# Redesigning a minibinder for an Aspergillus capsule polysaccharide biosynthesis protein

Our target was a capsule polysaccharide biosynthesis protein from Aspergillus.

Target sequence: MESILSLASKLWQSLTFWKAVAIGFALLNLKTLPFVWHIRVYRYFFQNGYLMTPAVEQSPKPSGDLIKPKSIFTRAPIMEIDMNMHKSNSTYFSDLDVSRTALMSSLVMKGSAFLEKRLQKQGKRGPLHFVLGGVYTSFKREIPAYMKYEVQSHIASYDEKWIYIVTYFLQPRKGKKASADTDEVRRKRLLAVSISKYVLKKGRYTVPPHDAFEAAGYRPLSAPAANGTANGTASENGSLTQRKEIKSGRAWDDSSEWEQLHNELRKGKEMVQPFVDQEEKLLDDYMEKMKLPAFA

Starting binder sequence: GKESEKILKKFMRKLRKAREKAADASNANDEEADAKFLIDTIKVLLEFKEDSKDDPELKKLNPIIDFLILFVIIMLLT

Predicted complex (target, then binder):
Amino acid sequence: MESILSLASKLWQSLTFWKAVAIGFALLNLKTLPFVWHIRVYRYFFQNGYLMTPAVEQSPKPSGDLIKPKSIFTRAPIMEIDMNMHKSNSTYFSDLDVSRTALMSSLVMKGSAFLEKRLQKQGKRGPLHFVLGGVYTSFKREIPAYMKYEVQSHIASYDEKWIYIVTYFLQPRKGKKASADTDEVRRKRLLAVSISKYVLKKGRYTVPPHDAFEAAGYRPLSAPAANGTANGTASENGSLTQRKEIKSGRAWDDSSEWEQLHNELRKGKEMVQPFVDQEEKLLDDYMEKMKLPAFA
Amino acid sequence: GKESEKILKKFMRKLRKAREKAADASNANDEEADAKFLIDTIKVLLEFKEDSKDDPELKKLNPIIDFLILFVIIMLLT
């Protein structure tokens, strides 16, 4: 007859074994644990100085920096894998959140305190934040478990309301010899591509993207060619338009780099426009479908 | 006291310097520079724990510092 103490000891040791299994499983799936998404996102607010950046005008930045990509690197753990043993499609959106946050915080975070101060003086109240208006993803190659991949985002274009971001999911490059790549190598490197649109909000107020970029030290698309000498005497016009007069007195360079940026943003807008136009068609189709009994 | 203020000022200064250095490197889209920022942040947090180990007021912050170290390790690993 087995003693009750012997059974209790075996159960206790079994619980210790299963604790080790559970800890090992959690470590293997660290990315998918509760709140880790928040940590991955908030990292970039911390890294780019959101809470400790003074509310001062930012120095002018090279125009080309606005469209430079920002990358994050990650892996898909087992909890992100579907029944086909590849990264589940829904888990791409979590990586997009982090990648877009890394991009936008690196571009505008240093100017955000100054932008908020300026907006509060205009009577705009509430938090300054980005709102995702839509996302489209095209999947090209599956991502196996634990393979390292790059999520690279850049600003493709912007208008008076929306910022359009293009994101590539890429097999990571082991060198910086991109110039040797063939088109076949480039195609095989691509895992997925996404188009996203963001709007910047201050409470309920829609902040034009050019105001956010100007506050961060980037020349706005509508900026005049005039140097700072002529602007030293500019008066307030009291304009009712969303196009803000430039009050900083900054003198941006009228280099060929600025013209190239203009061309790239125009091309980017043309490239994303079908995505924007398709949304209206989908909404029209919804309205027609809801008139049918099977959809009501 | 004044010794606590010295330790706290040193901590804030080193943390600020690590973040400023990383902000410059982040513009270069460099994975290794981003990882170095997180590692340097862990080093600053550990130094603060060592500097404050005999200070009764600052020692109360140890649970918070440990949480921050864990969070930064999670950032580094994910």
């Amino acid at each position: 007859m087995e003693s009750i103490l012997s059974l209790a000891s075996k159960l206790w040791q079994s619980l210790t074994f299963w604790k080790a299994v559970a800890i090992g499983f959690a470590l293997l799936n660290l990315k998918t644990l509760p709140f880790v998404w928040h940590i991955r996102v908030y990292r970039y607010f911390f890294q780019n100085g959101y809470l400790m950046t003074p509310a001062v005008e930012q120095s002018p930045k090279p125009s080309g920096d606005l469209i430079k990509p920002k990358s994050i690197f990650t892996r898909a753990p087992i909890m992100e894998i579907d029944m086909n043993m590849h990264k589940s499609n829904s888990t791409y959106f979590s990586d997009l959140d982090v990648s877009r946050t890394a991009l936008m915080s690196s571009l505008v975070m240093k100017g955000s305190a100054f932008l908020e101060k300026r907006l509060q003086k205009q009577g705009k109240r509430g938090p300054l934040h980005f709102v995702l208006g839509g996302v489209y993803t095209s999947f090209k190659r599956e991502i196996p478990a634990y393979m390292k991949y790059e999520v690279q985002s850049h600003i493709a274009s912007y208008d008076e309301k929306w910022i359009y971001i293009v994101t590539y999911f890429l097999q990571p490059r082991k060198g910086k010899k991109a110039s040797a790549d063939t088109d076949e190598v480039r195609r095989k490197r691509l895992l997925a591509v996404s188009i996203s649109k963001y709007v910047l909000k201050k409470g309920r107020y829609t902040v034009p993207p050019h105001d956010a970029f100007e506050a961060a030290g980037y020349r706005p698309l509508s900026a005049p060619a005039a140097n700072g000498t002529a602007n030293g005497t500019a008066s307030e016009n009291g304009s009712l338009t969303q196009r803000k007069e430039i009050k900083s007195g900054r003198a941006w360079d009228d280099s060929s780099e600025w013209e190239q940026l203009h061309n790239e943003l125009r091309k980017g807008k043309e490239m994303v426009q079908p995505f924007v136009d398709q949304e209206e068609k989908l909404l029209d189709d919804y309205m027609e479908k809801m008139k049918l009994p099977a959809f009501a | 006291g004044k010794e606590s203020e010295k330790i706290l000022k040193k901590f804030m200064r080193k943390l600020r310097k690590a973040r400023e250095k990383a902000a410059d490197a982040s513009n270069a889209n460099d994975e290794e520079a981003d990882a170095k920022f997180l590692i340097d942040t862990i080093k600053v947090l550990l130094e603060f724990k060592e500097d404050s180990k005999d200070d009764p007021e600052l020692k109360k912050l140890n649970p918070i510092i440990d949480f921050l170290i864990l969070f930064v390790i999670i950032m580094l690993l994910t």

Every structure and every shift in binding described here came from computation, not from measurement.

## 1. R19→Q and F71→I

With R19→Q and F71→I in the binder, the predicted interface was more stable than at the start. In the binder's first helix, R19 had rested against target G49 and M52. Glutamine kept the M52 contact and added a hydrogen bond to the backbone of target F46, a natural job for an amide side chain. In the third helix, isoleucine lay against target I39, just as phenylalanine had. We could not divide the credit between the replacements, and both went forward in the new parent, the design on which the next mutant was built.

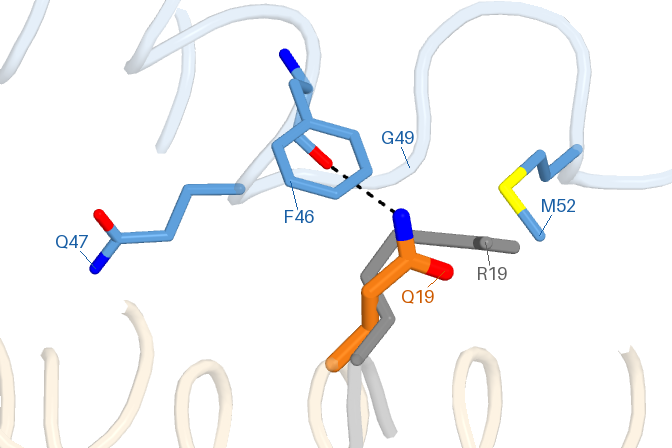
Binder replacement R19→Q, with the old side chain in gray, the new one in orange, and target F46, Q47, G49 and M52 in blue. These views use one predicted model apiece and draw its polar contacts as dashes; some don't hold up in repeat predictions, and the text doesn't count them.

## 2. Q19→R, E31→D and L77→P

The prediction for Q19→R, E31→D and L77→P was strongly affinity-reducing. No reliable bound structure emerged, so we could reason only from the parent. Restoring arginine may have cost the new hydrogen bond. Aspartate shortened a second-helix side chain that had touched target F73 and formed a salt bridge with target K148. And proline, which lacks a backbone amide hydrogen, may have distorted the end of the third helix, where binder L77 had met target L30. The parent stayed.

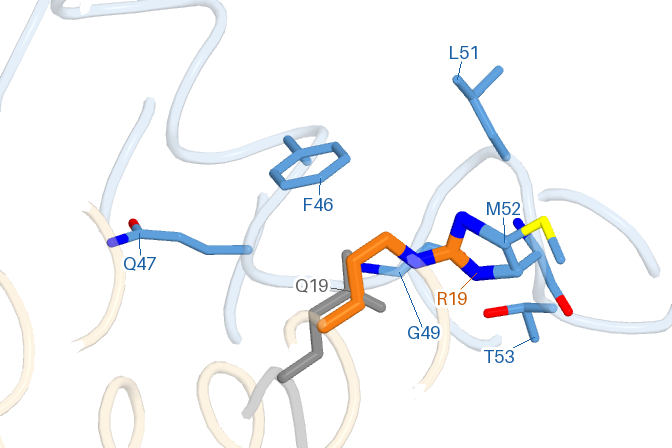
Binder replacement Q19→R, shown with target residues including F46, Q47, G49 and M52.

## 3. A33→K, L38→V and V72→F

For the binder carrying A33→K, L38→V and V72→F, modelled association with the target was favored over that of the parent. Position 33, in the second helix, made no lasting contact before or after. Nearby, valine only grazed target R43, against which leucine had packed. In the third helix, phenylalanine reached target F46, whereas V72 had lacked a steady partner.

Other contacts changed too: binder D34 gained hydrogen bonds to target Y44 and, through its own backbone, to target R43, while binder T41 lost target F46. The aromatic pairing or the richer polar network could have explained the gain, though no replacement was tested alone. All three were carried forward.

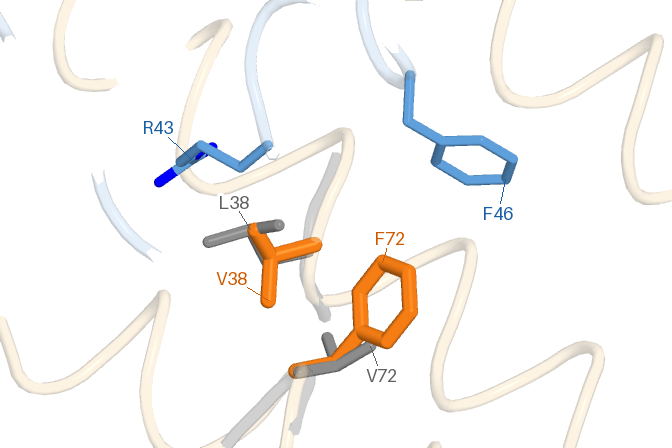
Binder replacements L38→V and V72→F, with target R43 and F46.

## 4. F37→W and L45→F

When introduced into this parent, F37→W and L45→F improved predicted binding. Both sat in the second helix. Tryptophan lay against target F46 and Q47, as phenylalanine had, and position 45 made no steady contact in either form. So the contacts alone did not explain the gain. Perhaps the broader indole ring covered the same patch more fully, or perhaps F45 helped the binder's own packing. This mutant became the parent.

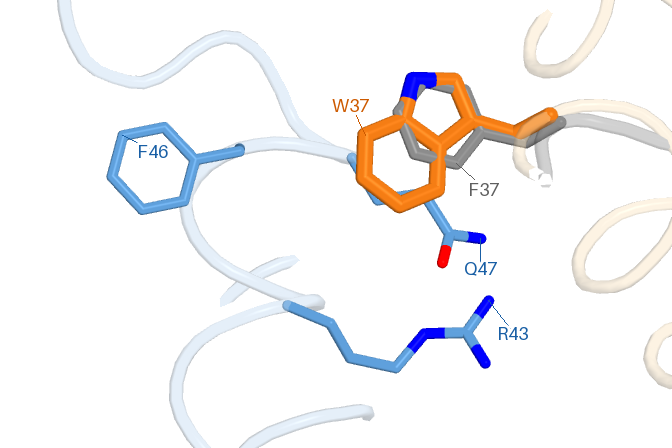
Binder replacement F37→W, with target R43, F46 and Q47.

## 5. W37→S and L77→I

W37→S with L77→I seemed to diminish computed affinity sharply. Isoleucine still touched target L30, but the small serine lost target F46 and only brushed Q47. Binder D30 also gave up its contacts with target K70 and S71 to its neighbor N29. The missing aromatic surface was the likelier cause, and neither replacement was kept.

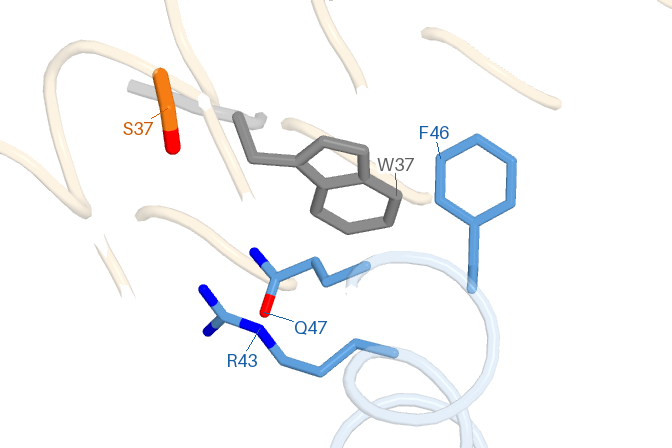
Binder replacement W37→S, with target R43, F46 and Q47.

## 6. L15→Y and D34→G

With L15→Y and D34→G, the binder was expected to bind far less tightly. In the first helix, L15 had only skimmed target M52, and tyrosine found no steady partner. Binder D34 had much more to lose: hydrogen bonds to target R43, Y44 and Q47, and a salt bridge to target K70. Glycine retained just a faint touch on R43 and Q47, and it also tends to loosen helices. New contacts elsewhere, including a hydrogen bond from binder S26 to target N48, apparently did not compensate. The parent stood.

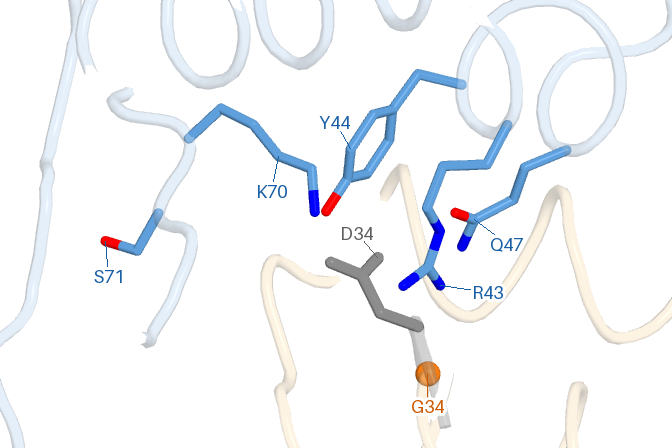
Binder replacement D34→G, with target R43, Y44, Q47, K70 and S71.

## 7. W37→D and T78→L

After W37→D and T78→L, the interface was predicted to be much less stable, and the binder could not be placed with confidence. Aspartate put a small charged group where a large ring had covered target F46. At the binder's tip, T78 had nestled among target L30, K31, V36 and R40, with its backbone hydrogen-bonded to target T74, and the bulkier leucine may have fitted poorly. Either could have done the damage, and both were dropped.

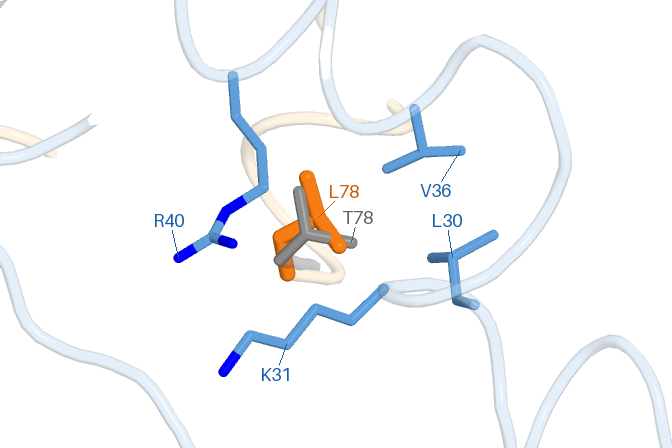
Binder replacement T78→L, with target L30, K31, V36 and R40.

## 8. Q19→T, D34→E and M75→N

Together, Q19→T, D34→E and M75→N were computed to be strongly affinity-reducing. In this parent, binder Q19 hydrogen-bonded to the backbone of target Q47 and touched G49; threonine did neither. Glutamate formed salt bridges with target R43 and K70 and still bonded to Q47, but lost Y44. In the third helix, polar asparagine kept target R43 but lost methionine's hydrophobic contact with target I39. The whole binder also shifted on the target. An extra salt bridge, then, was no guarantee of a better design, and the parent remained.

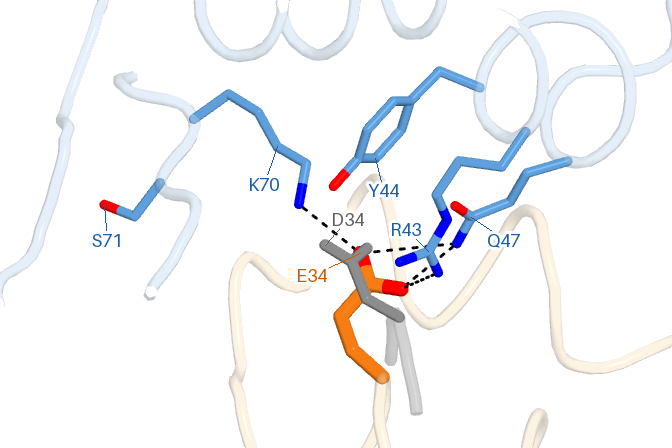
Binder replacement D34→E, with target R43, Y44, Q47, K70 and S71.

## 9. E31→D and I74→E

For the mutant with E31→D and I74→E, predicted association was heavily disfavored relative to the parent. There was no trustworthy complex to inspect. In the parent's third helix, however, I74 had sat against target L30, V36 and I39, a hydrophobic patch where burying a carboxylate would probably be costly. The shorter acid at position 31 might also have struggled to reach target K148. Neither replacement went forward.

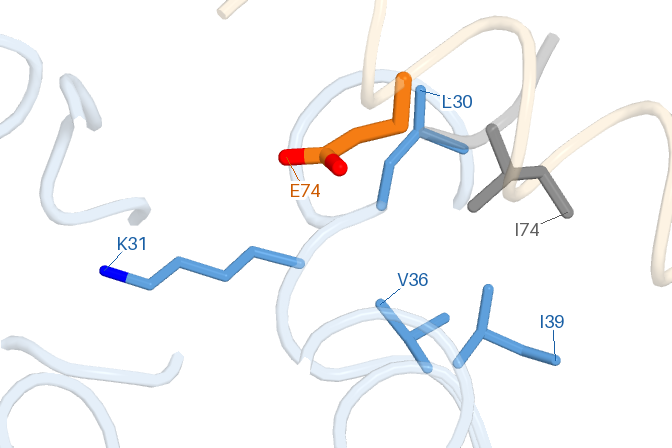
Binder replacement I74→E, with target L30, K31, V36 and I39.

## 10. D34→E and W37→E

Introduced together, D34→E and W37→E severely impaired modelled binding. Binder E34 kept the salt bridge to target K70 but none of aspartate's hydrogen bonds, while E37 lost the hold on target F46 and Q47. This suggested that charge alone was insufficient at position 34, although losing the tryptophan could have accounted for much of the decline. The parent was unchanged.

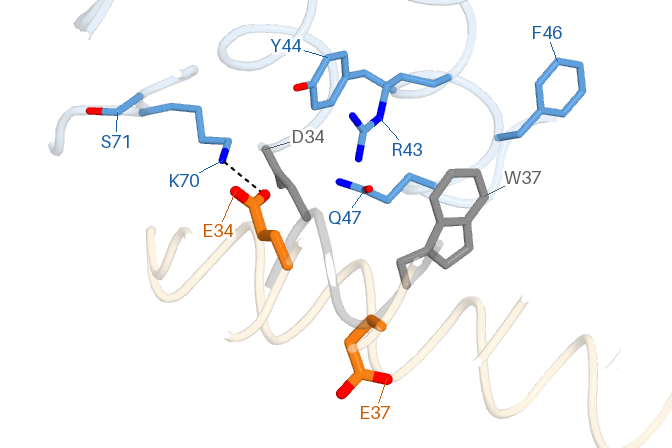
Binder replacements D34→E and W37→E, with target R43, Y44, F46, Q47, K70 and S71.

## 11. Q19→T and W37→I

Q19→T with W37→I appeared to lower predicted affinity. Threonine packed against target F46 and Q47 but lacked glutamine's hydrogen bond. Isoleucine held target Q47 and lost F46, which binder L15 and T41 now touched. Meanwhile, binder D34 lost its bonds to target R43 and Y44. The setback was milder than in the mutants with serine or an acid at position 37, perhaps because a hydrophobic side chain partly stood in for the ring. Still, the parent was retained.

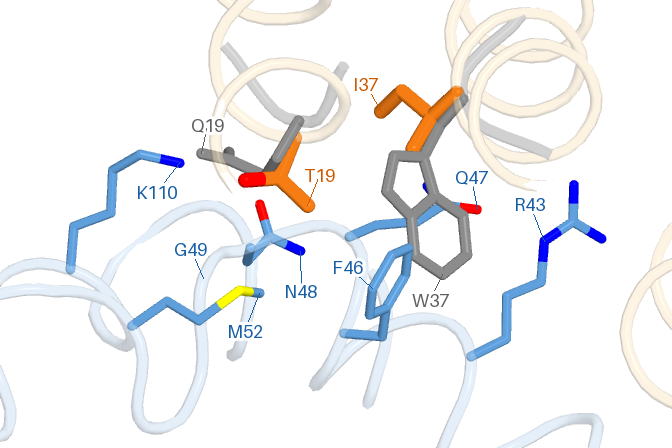
Binder replacements Q19→T and W37→I, with target residues including R43, F46, Q47 and G49.

## 12. E31→L, D34→N and L77→I

With E31→L, D34→N and L77→I, the binder was expected to hold the target much less tightly. No dependable binding arrangement was found. Leucine and asparagine removed the negative charges that had paired with target K148 and K70, which seemed a likelier explanation than the conservative replacement beside target L30. The mutant was set aside.

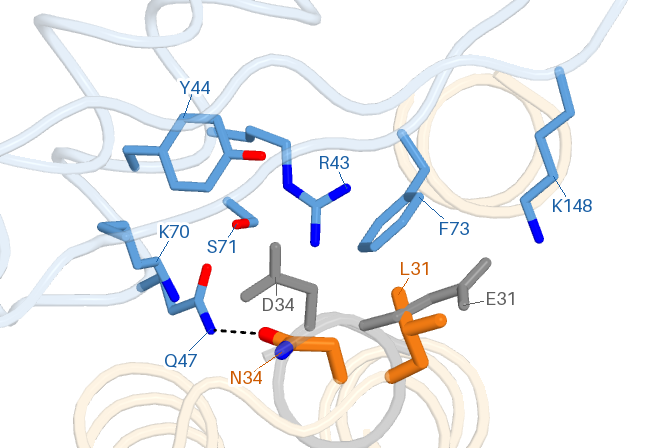
Binder replacements D34→N and E31→L, with target residues including Y44, Q47, K70, F73 and K148.

## 13. E31→L, D34→Q and L77→M

After E31→L, D34→Q and L77→M, the computed interface was far less stable, and the binder's placement was again uncertain. Glutamine, like asparagine, could offer hydrogen bonds but no salt bridge. That fitted a need for acids facing the target's lysines, but these two mutants shared E31→L and both altered position 77, so we could not blame position 34 alone. The parent stayed.

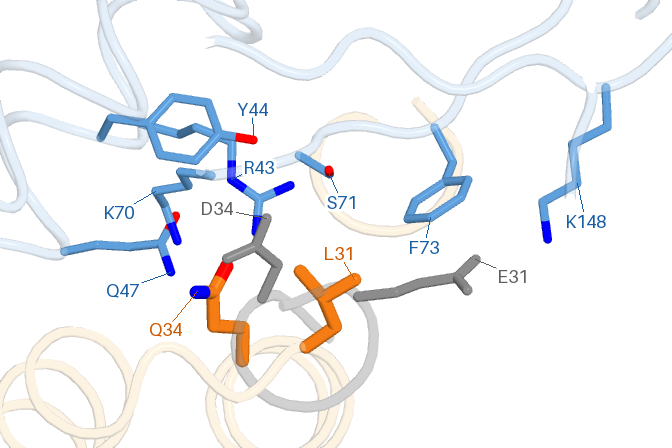
Binder replacements D34→Q and E31→L, with target residues including R43, Q47, K70, F73 and K148.

## 14. R16→A and D30→E

The prediction for R16→A and D30→E was affinity-reducing. In the first helix, alanine only grazed target M52, as arginine had. Early in the second helix, D30 had fitted against target K70 and S71 and hydrogen-bonded to the S71 backbone. Glutamate traded that fit for a salt bridge with K70, and binder D34 lost its bond to target Y44. The longer acid plausibly suited this spot less well, though an effect of R16→A could not be excluded. Neither was kept.

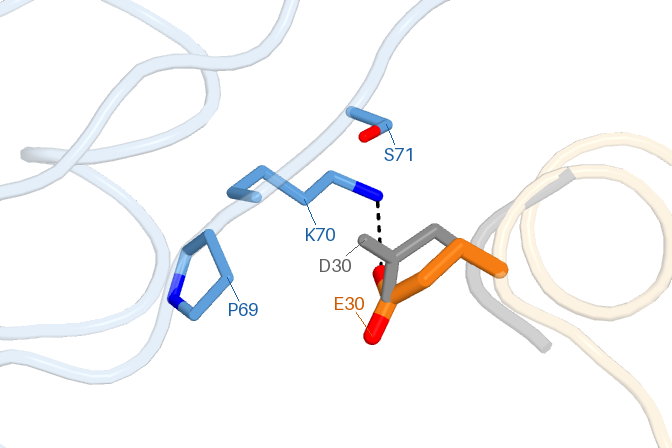
Binder replacement D30→E, with target P69, K70 and S71.

## The best design and what the target favored

The best design was mutant 4, which carried R19→Q, A33→K, F37→W, L38→V, L45→F, F71→I and V72→F. It was predicted to bind far better than the starting binder, and its interface was modelled with confidence.

Final binder sequence: GKESEKILKKFMRKLRKAQEKAADASNANDEEKDAKWVIDTIKVFLEFKEDSKDDPELKKLNPIIDFLILIFIIMLLT

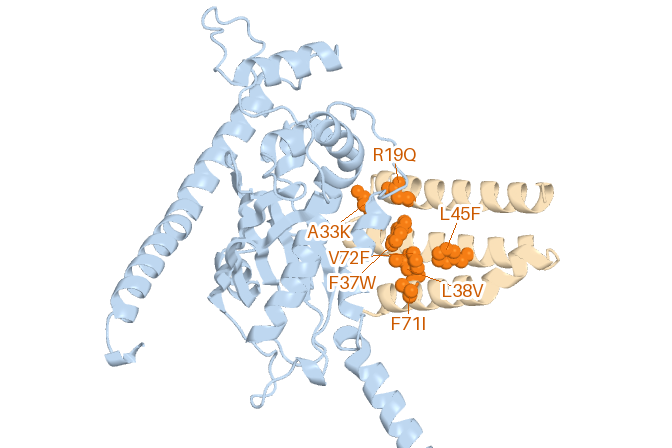
The whole final complex, with the target in pale blue, the binder in pale orange, and side chains that differ from the start as orange spheres.

So what did this target want? Because replacements always came in groups, the answer for each position was an inference. On the binder's second helix, the predictions favored a large aromatic side chain at position 37, ideally tryptophan, against target F46 and Q47. They also favored acids of particular lengths: D30 against target K70 and S71, E31 against target F73 and K148, and D34 among target R43, Y44, Q47 and K70. On the first helix, they favored glutamine at position 19, hydrogen-bonded to the target's backbone.

On the third helix, the favored design kept hydrophobic I71, I74, M75 and L77 over the patch formed by target L30, V36 and I39, with binder T78 tucked in at the end. The predictions went against mutants that put a charge, a small amide or a proline on that face, that removed the ring at position 37, or that neutralized or resized the acids at positions 30, 31 and 34, even when a new salt bridge appeared.